The target is a sulfotransferase domain-containing protein from a Gammaproteobacteria bacterium. Its binding site is a mostly helical surface, edged by loops, that mixes hydrophobic and charged side chains. The binder is a nanobody, numbered sequentially along its chain rather than by an antibody convention. None of these binders has been made or tested, so every structure and outcome is a prediction.

Target: MFETLKEFNNIVISGPQRSGTRIAARIVVEDAKKIYIDEKDLNYHDFRLLEWYLDRGNVVIQCPGLCHLLHRITTSSTLIIMTIRPIEEILASEVRCWNDQSKLIELYKYGYSNGVISRIKYDFWNNHQKPILNERAREINYQSLERHPLFIKDRKNFRWDQTQ

Starting nanobody: QVQLQESGGGLVQAGGSLRLSCAASGNTEDIIVMGWYRQAPGKEREFVAAIIDGRNKYYADSVKGRFTISRDNAKNTVYLQMNSLKPEDTAVYYCASILEGYWGQGTQVTVSS

Predicted structure:
Amino acid sequence: MFETLKEFNNIVISGPQRSGTRIAARIVVEDAKKIYIDEKDLNYHDFRLLEWYLDRGNVVIQCPGLCHLLHRITTSSTLIIMTIRPIEEILASEVRCWNDQSKLIELYKYGYSNGVISRIKYDFWNNHQKPILNERAREINYQSLERHPLFIKDRKNFRWDQTQ
Amino acid sequence: QVQLQESGGGLVQAGGSLRLSCAASGNTEDIIVMGWYRQAPGKEREFVAAIIDGRNKYYADSVKGRFTISRDNAKNTVYLQMNSLKPEDTAVYYCASILEGYWGQGTQVTVSS
Repeated sequence: MFETLKEFNNIVISGPQRSGTRIAARIVVEDAKKIYIDEKDLNYHDFRLLEWYLDRGNVVIQCPGLCHLLHRITTSSTLIIMTIRPIEEILASEVRCWNDQSKLIELYKYGYSNGVISRIKYDFWNNHQKPILNERAREINYQSLERHPLFIKDRKNFRWDQTQ
Repeated sequence: QVQLQESGGGLVQAGGSLRLSCAASGNTEDIIVMGWYRQAPGKEREFVAAIIDGRNKYYADSVKGRFTISRDNAKNTVYLQMNSLKPEDTAVYYCASILEGYWGQGTQVTVSS
């Protein structure tokens, strides 16, 4: 993974909401030593802002709200990483966020119900987006992130969008 | 911007059938996943069915085998064929461009016993 990060000017981290995109991005930015762009800096889903940051270069961008548009990223020297998490774990995370009213509208919009939306997003990634992206596509399993030293630290200080 | 317009709702007896249609207009080239949700009085909106690309279809367990989703990509229209209807299928049915977050106004389906 680390050798591949050095080959690219930009790194985009995406996946279904609650699939670990923020923690994956924080791990990647620490190792890549690039400028971190959070999903809120994209107004959560503005693809033109995504392109704007990619054109400036030297960024790690976390954008779960754009996980269905990754194949449209044509900016050169951009690595795209999908976070892979079991659907049942995504559902458990969504249920915990349901009691947070500030997150309710986003959860409703992108996949509240039964994990079908996350399954659709992964099917679209596997069957359509990843083949188009080819060598620019990578996957990170959420389970592998839980063993990373930075994940243990972040888990205590930065969990599940409970921060302000 | 995308406008979604449902049609085909109405009153039907239990065991009957209805076909819902949803026409999409506006900037529709980016619509990847179309689907249906429903909301019964006093309940949360729930997923019913979705279709990607005209091929891959997904259904809620409560409607599998009874409902069929299909899509005419050339017309940007999605259909929901609802067979063997039950009183518990009574709800407002909403068409959605699921990943883009556009919603129709809803169409009432009422299944009498």

At the outset, the nanobody's Ile32, Val33, Ile52 and Ile98 cover a hydrophobic patch formed by target Ile117, Ile120 and Phe124. Around it, binder Asp30, Tyr58 and Leu99 reach polar and charged neighbors. This is our first working design, and each variant is built on the working design and compared with it. Substitutions always refer to the binder.

## Variant 1

Tyr58Trp with Leu99Val is predicted to strongly disfavor binding. In CDR2, Tyr58 lies against target Arg119 and Ile120 and hydrogen-bonds to Asp123. In CDR3, Leu99 rests on target His68 and Lys121. Tryptophan lacks the hydroxyl and valine has less reach, but the variant cannot be placed reliably on the target, and either could be responsible.

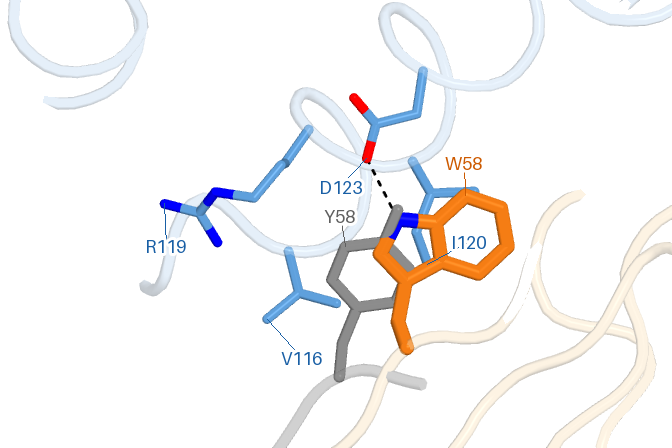
Tyr58Trp beside target Val116, Arg119, Ile120 and Asp123, with the old side chain gray, the new one orange and target residues blue. Dashes in these pictures mark polar contacts in a single prediction; the text follows the consensus of the predictions, so the two can differ.

## Variant 2

Here Leu99His with Gly101Ser sharply lowers predicted binding. Histidine puts a polar ring where leucine meets target His68 and Lys121, while serine may restrict CDR3 at a glycine that only grazes target Lys109. No dependable binding geometry emerges to separate these possibilities.

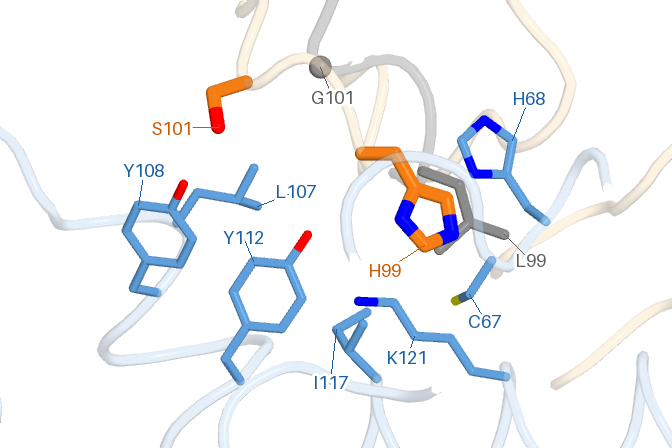
Leu99His and Gly101Ser amid target residues including His68, Ile117 and Lys121.

## Variant 3

Glu100Thr appears inconsequential for predicted binding. The CDR3 glutamate only brushes target His68 and Lys109, and threonine still brushes His68, so the charge seems to contribute little in this arrangement. We keep glutamate.

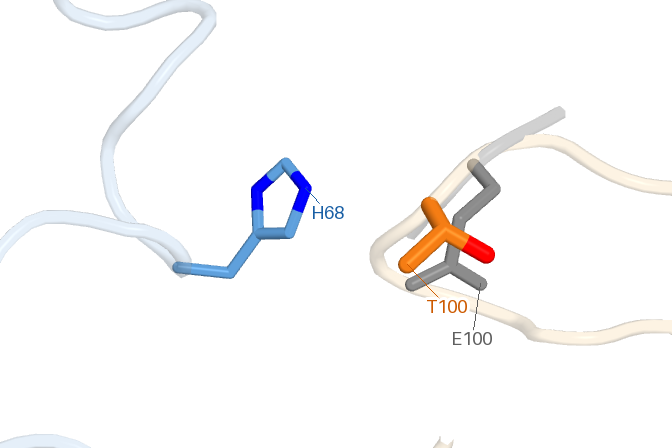
Glu100Thr near target His68.

## Variant 4

The modelled interaction of the Val33Met variant keeps roughly the strength of the working design. At this CDR1 position, both hydrophobic side chains lie against target Ile120, and the longer methionine finds no additional partner. Valine stays.

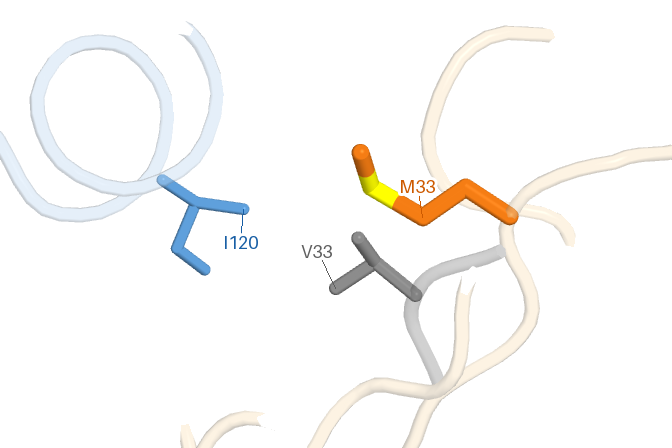
Val33Met next to target Ile120.

## Variant 5

Tyr58Phe with Ile98Phe disfavors binding in the model. Without its hydroxyl, binder residue 58 still touches target Asp123 but loses the hydrogen bond, along with its contacts to Arg119 and Ile120. In CDR3, Phe98 keeps isoleucine's contact with target Ile117 and adds Ile120. The losses may outweigh that gain, though the larger ring at 98 could also be a burden.

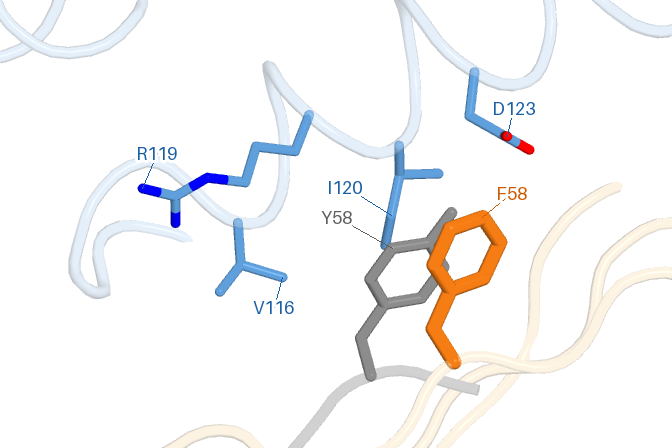
Tyr58Phe with target Val116, Arg119, Ile120 and Asp123.

## Variant 6

Here Asp30Tyr with Glu100Gln lowers expected binding. In CDR1, Asp30 forms a salt bridge with target Arg72, whereas tyrosine leaves that arginine and settles against target Phe47 and Leu69. Gln100 turns a glancing contact with target His68 into a hydrogen bond. The nanobody also shifts position, so we cannot pin the decline on either substitution.

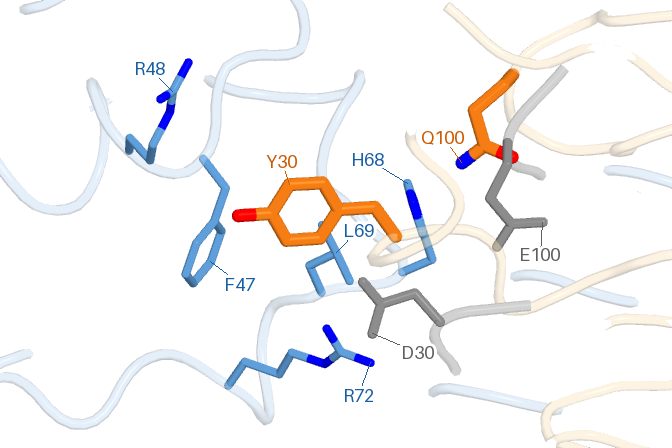
Asp30Tyr and Glu100Gln with target Phe47, Arg48, His68, Leu69 and Arg72.

## Variant 7

Ile98Ser appears detrimental to computed binding. Isoleucine offers a hydrophobic surface to target Ile117, which a small, polar serine would poorly replace. That is an inference, since the variant's placement is uncertain.

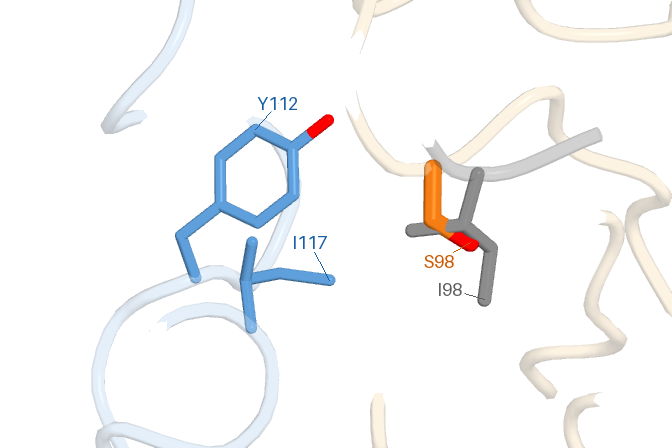
Ile98Ser near target Tyr112 and Ile117.

## Variant 8

The predicted interaction of the Leu99Gly variant loses strength against the working design, and no trustworthy complex emerges. Glycine removes the side chain that meets target His68 and Lys121, and may loosen CDR3. Because this substitution comes alone, it shows that Leu99 itself matters in the model.

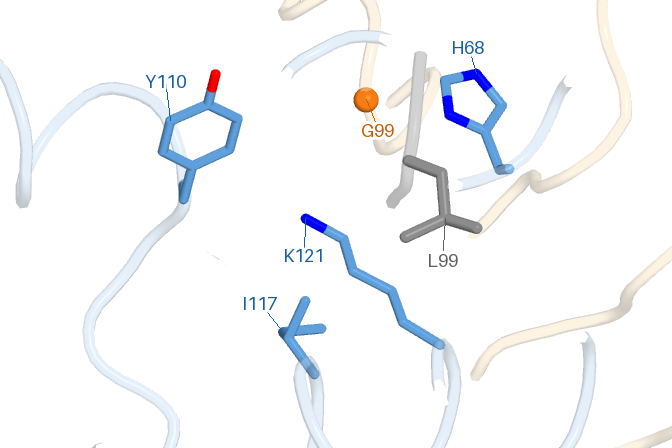
Leu99Gly with target His68, Tyr110, Ile117 and Lys121.

## Variant 9

Ile32Met with Gly101Asn has an essentially neutral influence on predicted binding. In CDR1, methionine preserves isoleucine's contact with target Phe124. Binder residue 101 stays peripheral, skimming target Leu107 instead of Lys109. The nanobody moves, but neither side chain gains a firm new partner, and we keep neither.

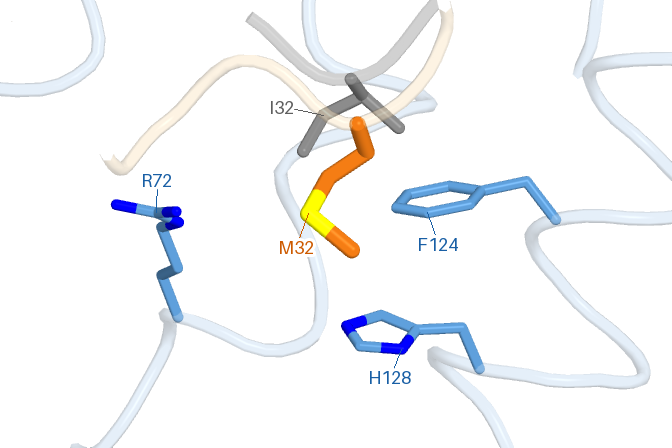
Ile32Met beside target Arg72, Phe124 and His128.

## Variant 10

Here Ile32Tyr raises predicted binding. Tyrosine keeps the contact with target Phe124, extends to His71 and His128, and hydrogen-bonds to His71. A ring with a polar tip plausibly suits this border between hydrophobic and polar surface.

Elsewhere, the binder's framework Phe47 gains target Ile117 and Ile120, and the backbone of binder Ile98 hydrogen-bonds to target Tyr110, while binder Ile52 loses target Ile120. This becomes the working design.

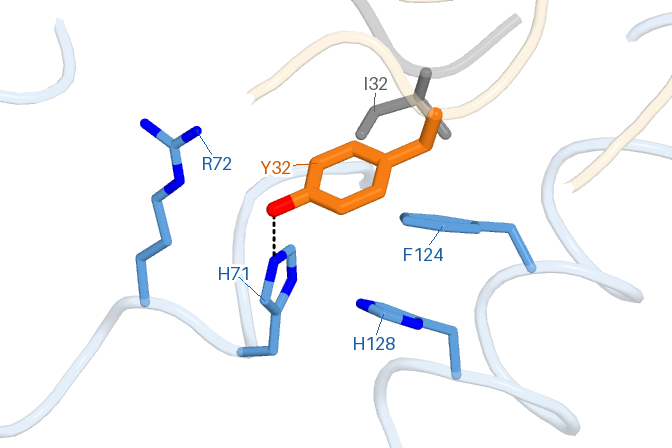
Ile32Tyr with target His71, Arg72, Phe124 and His128.

## Variant 11

Asp30Trp with Gly54Glu appears beneficial to modelled binding. Tryptophan gives up the salt bridge but stays against target Arg72 and adds Leu69. Its broad ring can suit both an arginine and a leucine, and the earlier Tyr30 did not hold that arginine. In CDR2, residue 54 has no persistent target contact before or after, so tryptophan is the likelier contributor, though it is not tested alone.

Binder Tyr32 gains a hydrogen bond to target Arg72 but leaves His128. Binder Ile52 gains target Phe124, and binder Phe47 loses its recent contacts. We carry both substitutions forward.

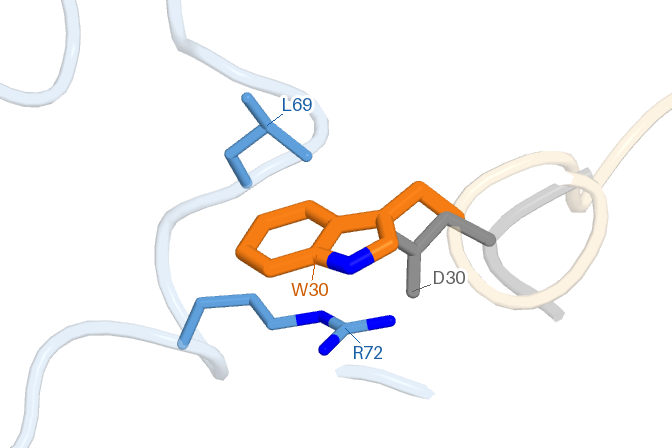
Asp30Trp beside target Leu69 and Arg72.

## Variant 12

The computed interaction of the Ile52Asn and Leu99Trp variant loses a great deal of strength. In CDR2, polar asparagine gives up isoleucine's contact with target Phe124. Trp99 keeps leucine's partners, now target His68, Lys121 and Phe124, and adds Ile120. But the nanobody shifts, and its Glu100 loses target His68. Lost hydrophobic contact, excess bulk or both may be responsible.

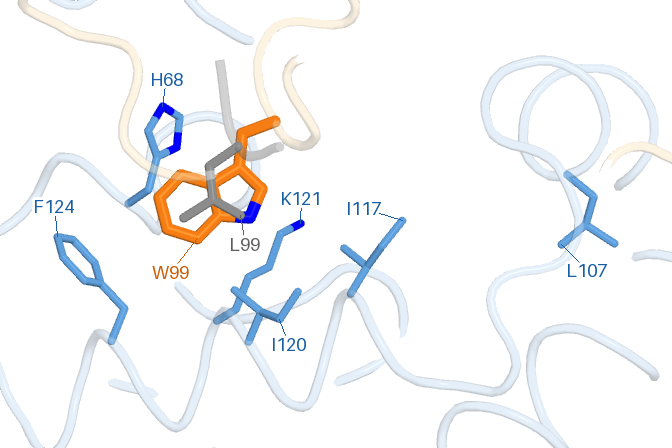
Leu99Trp among target residues including His68, Ile120, Lys121 and Phe124.

## Variant 13

Trp30Leu with Tyr32Ile is expected to disfavor binding. Leu30 loses target Leu69 and scarcely reaches Arg72. Ile32 retains target Phe124 but loses His71 and cannot hydrogen-bond to it or to Arg72. Reversing the earlier gain at position 32 probably explains at least part of the decline.

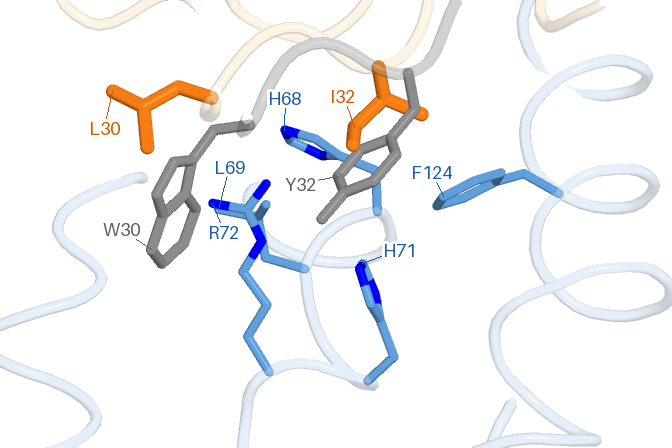
Trp30Leu and Tyr32Ile with target His68, Leu69, His71, Arg72 and Phe124.

## Variant 14

Here Asn56Ser with Glu100Asp raises computed binding. In CDR2, serine gives up asparagine's hydrogen bond to target Asn127, leaving a faint contact. Meanwhile, Asp100 hydrogen-bonds to target His68, which glutamate merely rests against. The shorter acid may be better placed, but Gln100 also bonded to His68 in a variant that fared worse, so that bond is no guarantee. Both substitutions join the working design.

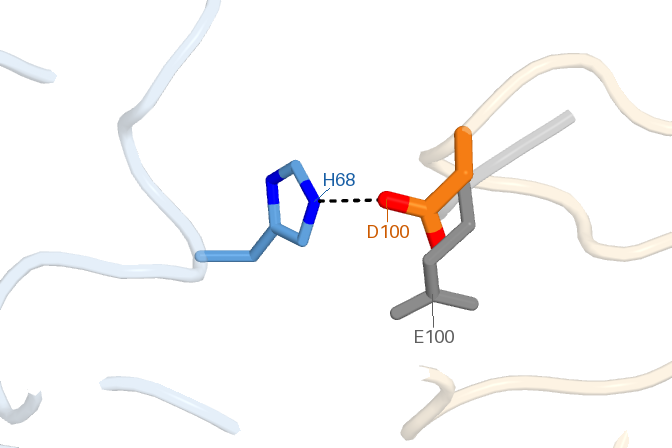
Glu100Asp next to target His68.

## Variant 15

Tyr32Ser with Tyr58Phe appears detrimental to predicted binding. Ser32 keeps only target Phe124, losing Leu69 and the hydrogen bonds to His71 and Arg72. Phe58 touches target Ile120 and Asp123, but loses Val116, Arg119 and its hydrogen bond. Binder Ser56 now bonds to target Asp123, apparently without making up for the two tyrosines.

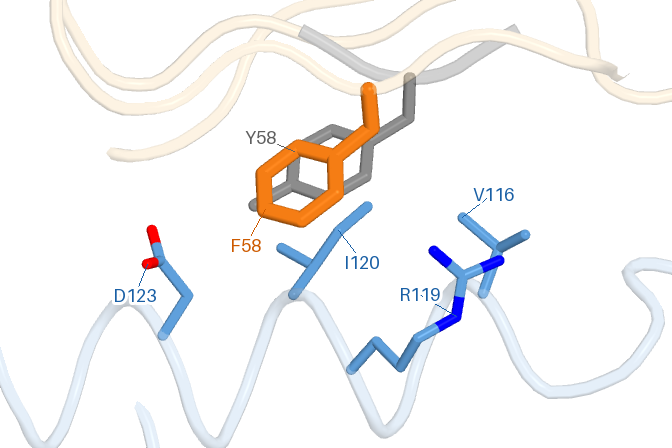
Tyr58Phe alongside target Val116, Arg119, Ile120 and Asp123.

## Variant 16

The modelled interaction of the Tyr58Arg and Leu99Ala variant is far weaker than that of the working design. Arg58 replaces tyrosine's hydrogen bond to target Asp123 with a salt bridge, but brings positive charge close to target Arg119, which may offset it. Ala99 loses target His68 and Lys121.

The nanobody shifts, with its Trp30 leaving target Arg72 and its Tyr32 leaving target His71. New contacts from binder Arg55 to target Asn127 and binder Ile98 to target Ile117 do not seem to compensate.

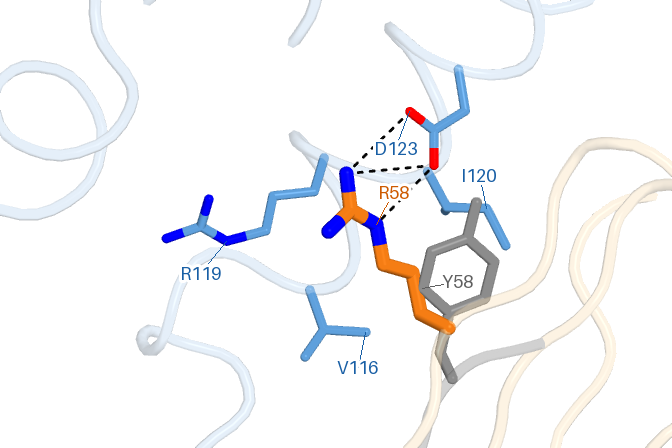
Tyr58Arg near target Val116, Arg119, Ile120 and Asp123.

## What the predictions favor

The best design is variant 14, carrying Asp30Trp, Ile32Tyr, Gly54Glu, Asn56Ser and Glu100Asp. It is predicted to bind far better than the starting nanobody, with a confidently modelled interface.

Final nanobody: QVQLQESGGGLVQAGGSLRLSCAASGNTEWIYVMGWYRQAPGKEREFVAAIIDERSKYYADSVKGRFTISRDNAKNTVYLQMNSLKPEDTAVYYCASILDGYWGQGTQVTVSS

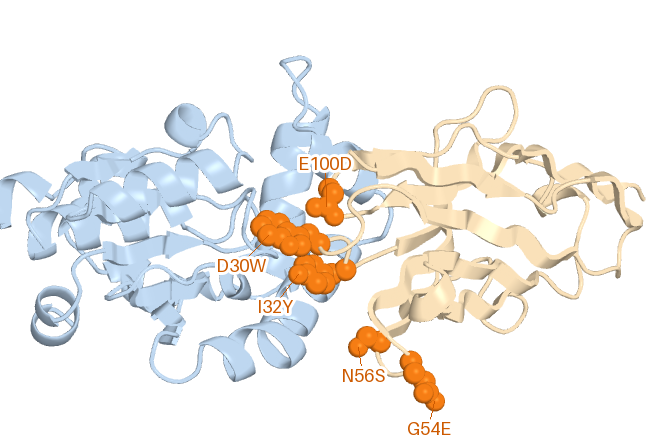
The final complex, with the target pale blue, the binder pale orange and side chains that differ from the start as orange spheres.

The predictions favor a hydrophobic center, with binder Val33 and Ile52 covering target Ile120 and Phe124. Beside it they favor aromatic side chains: Trp30 against target Phe47, Leu69 and Arg72, and Tyr32 spanning target Phe124, His71 and Arg72. That tyrosine is the only improvement isolated by a single substitution.

They also favor keeping binder Tyr58, which combines hydrophobic contact with a hydrogen bond to target Asp123, and Leu99, a medium-sized hydrophobic side chain against target His68 and Lys121. Every variant replacing either fares worse, although Tyr58 is never changed alone.

At the rim, binder Glu29, Asp53 and Asp100 offer acidic partners to target Arg72, His128 and His68, respectively. The binder's framework adds aromatic support, with Phe47 on target Val116, and Tyr37 and Trp103 on target Tyr110.

The predictions argue against shrinking binder residue 99 or putting serine at 98, even though Ile98 is not among the final interface's main contacts. More tentatively, they discourage losing the tyrosine hydroxyls at 32 and 58, making residue 52 polar, or bringing positive charge near target Arg119.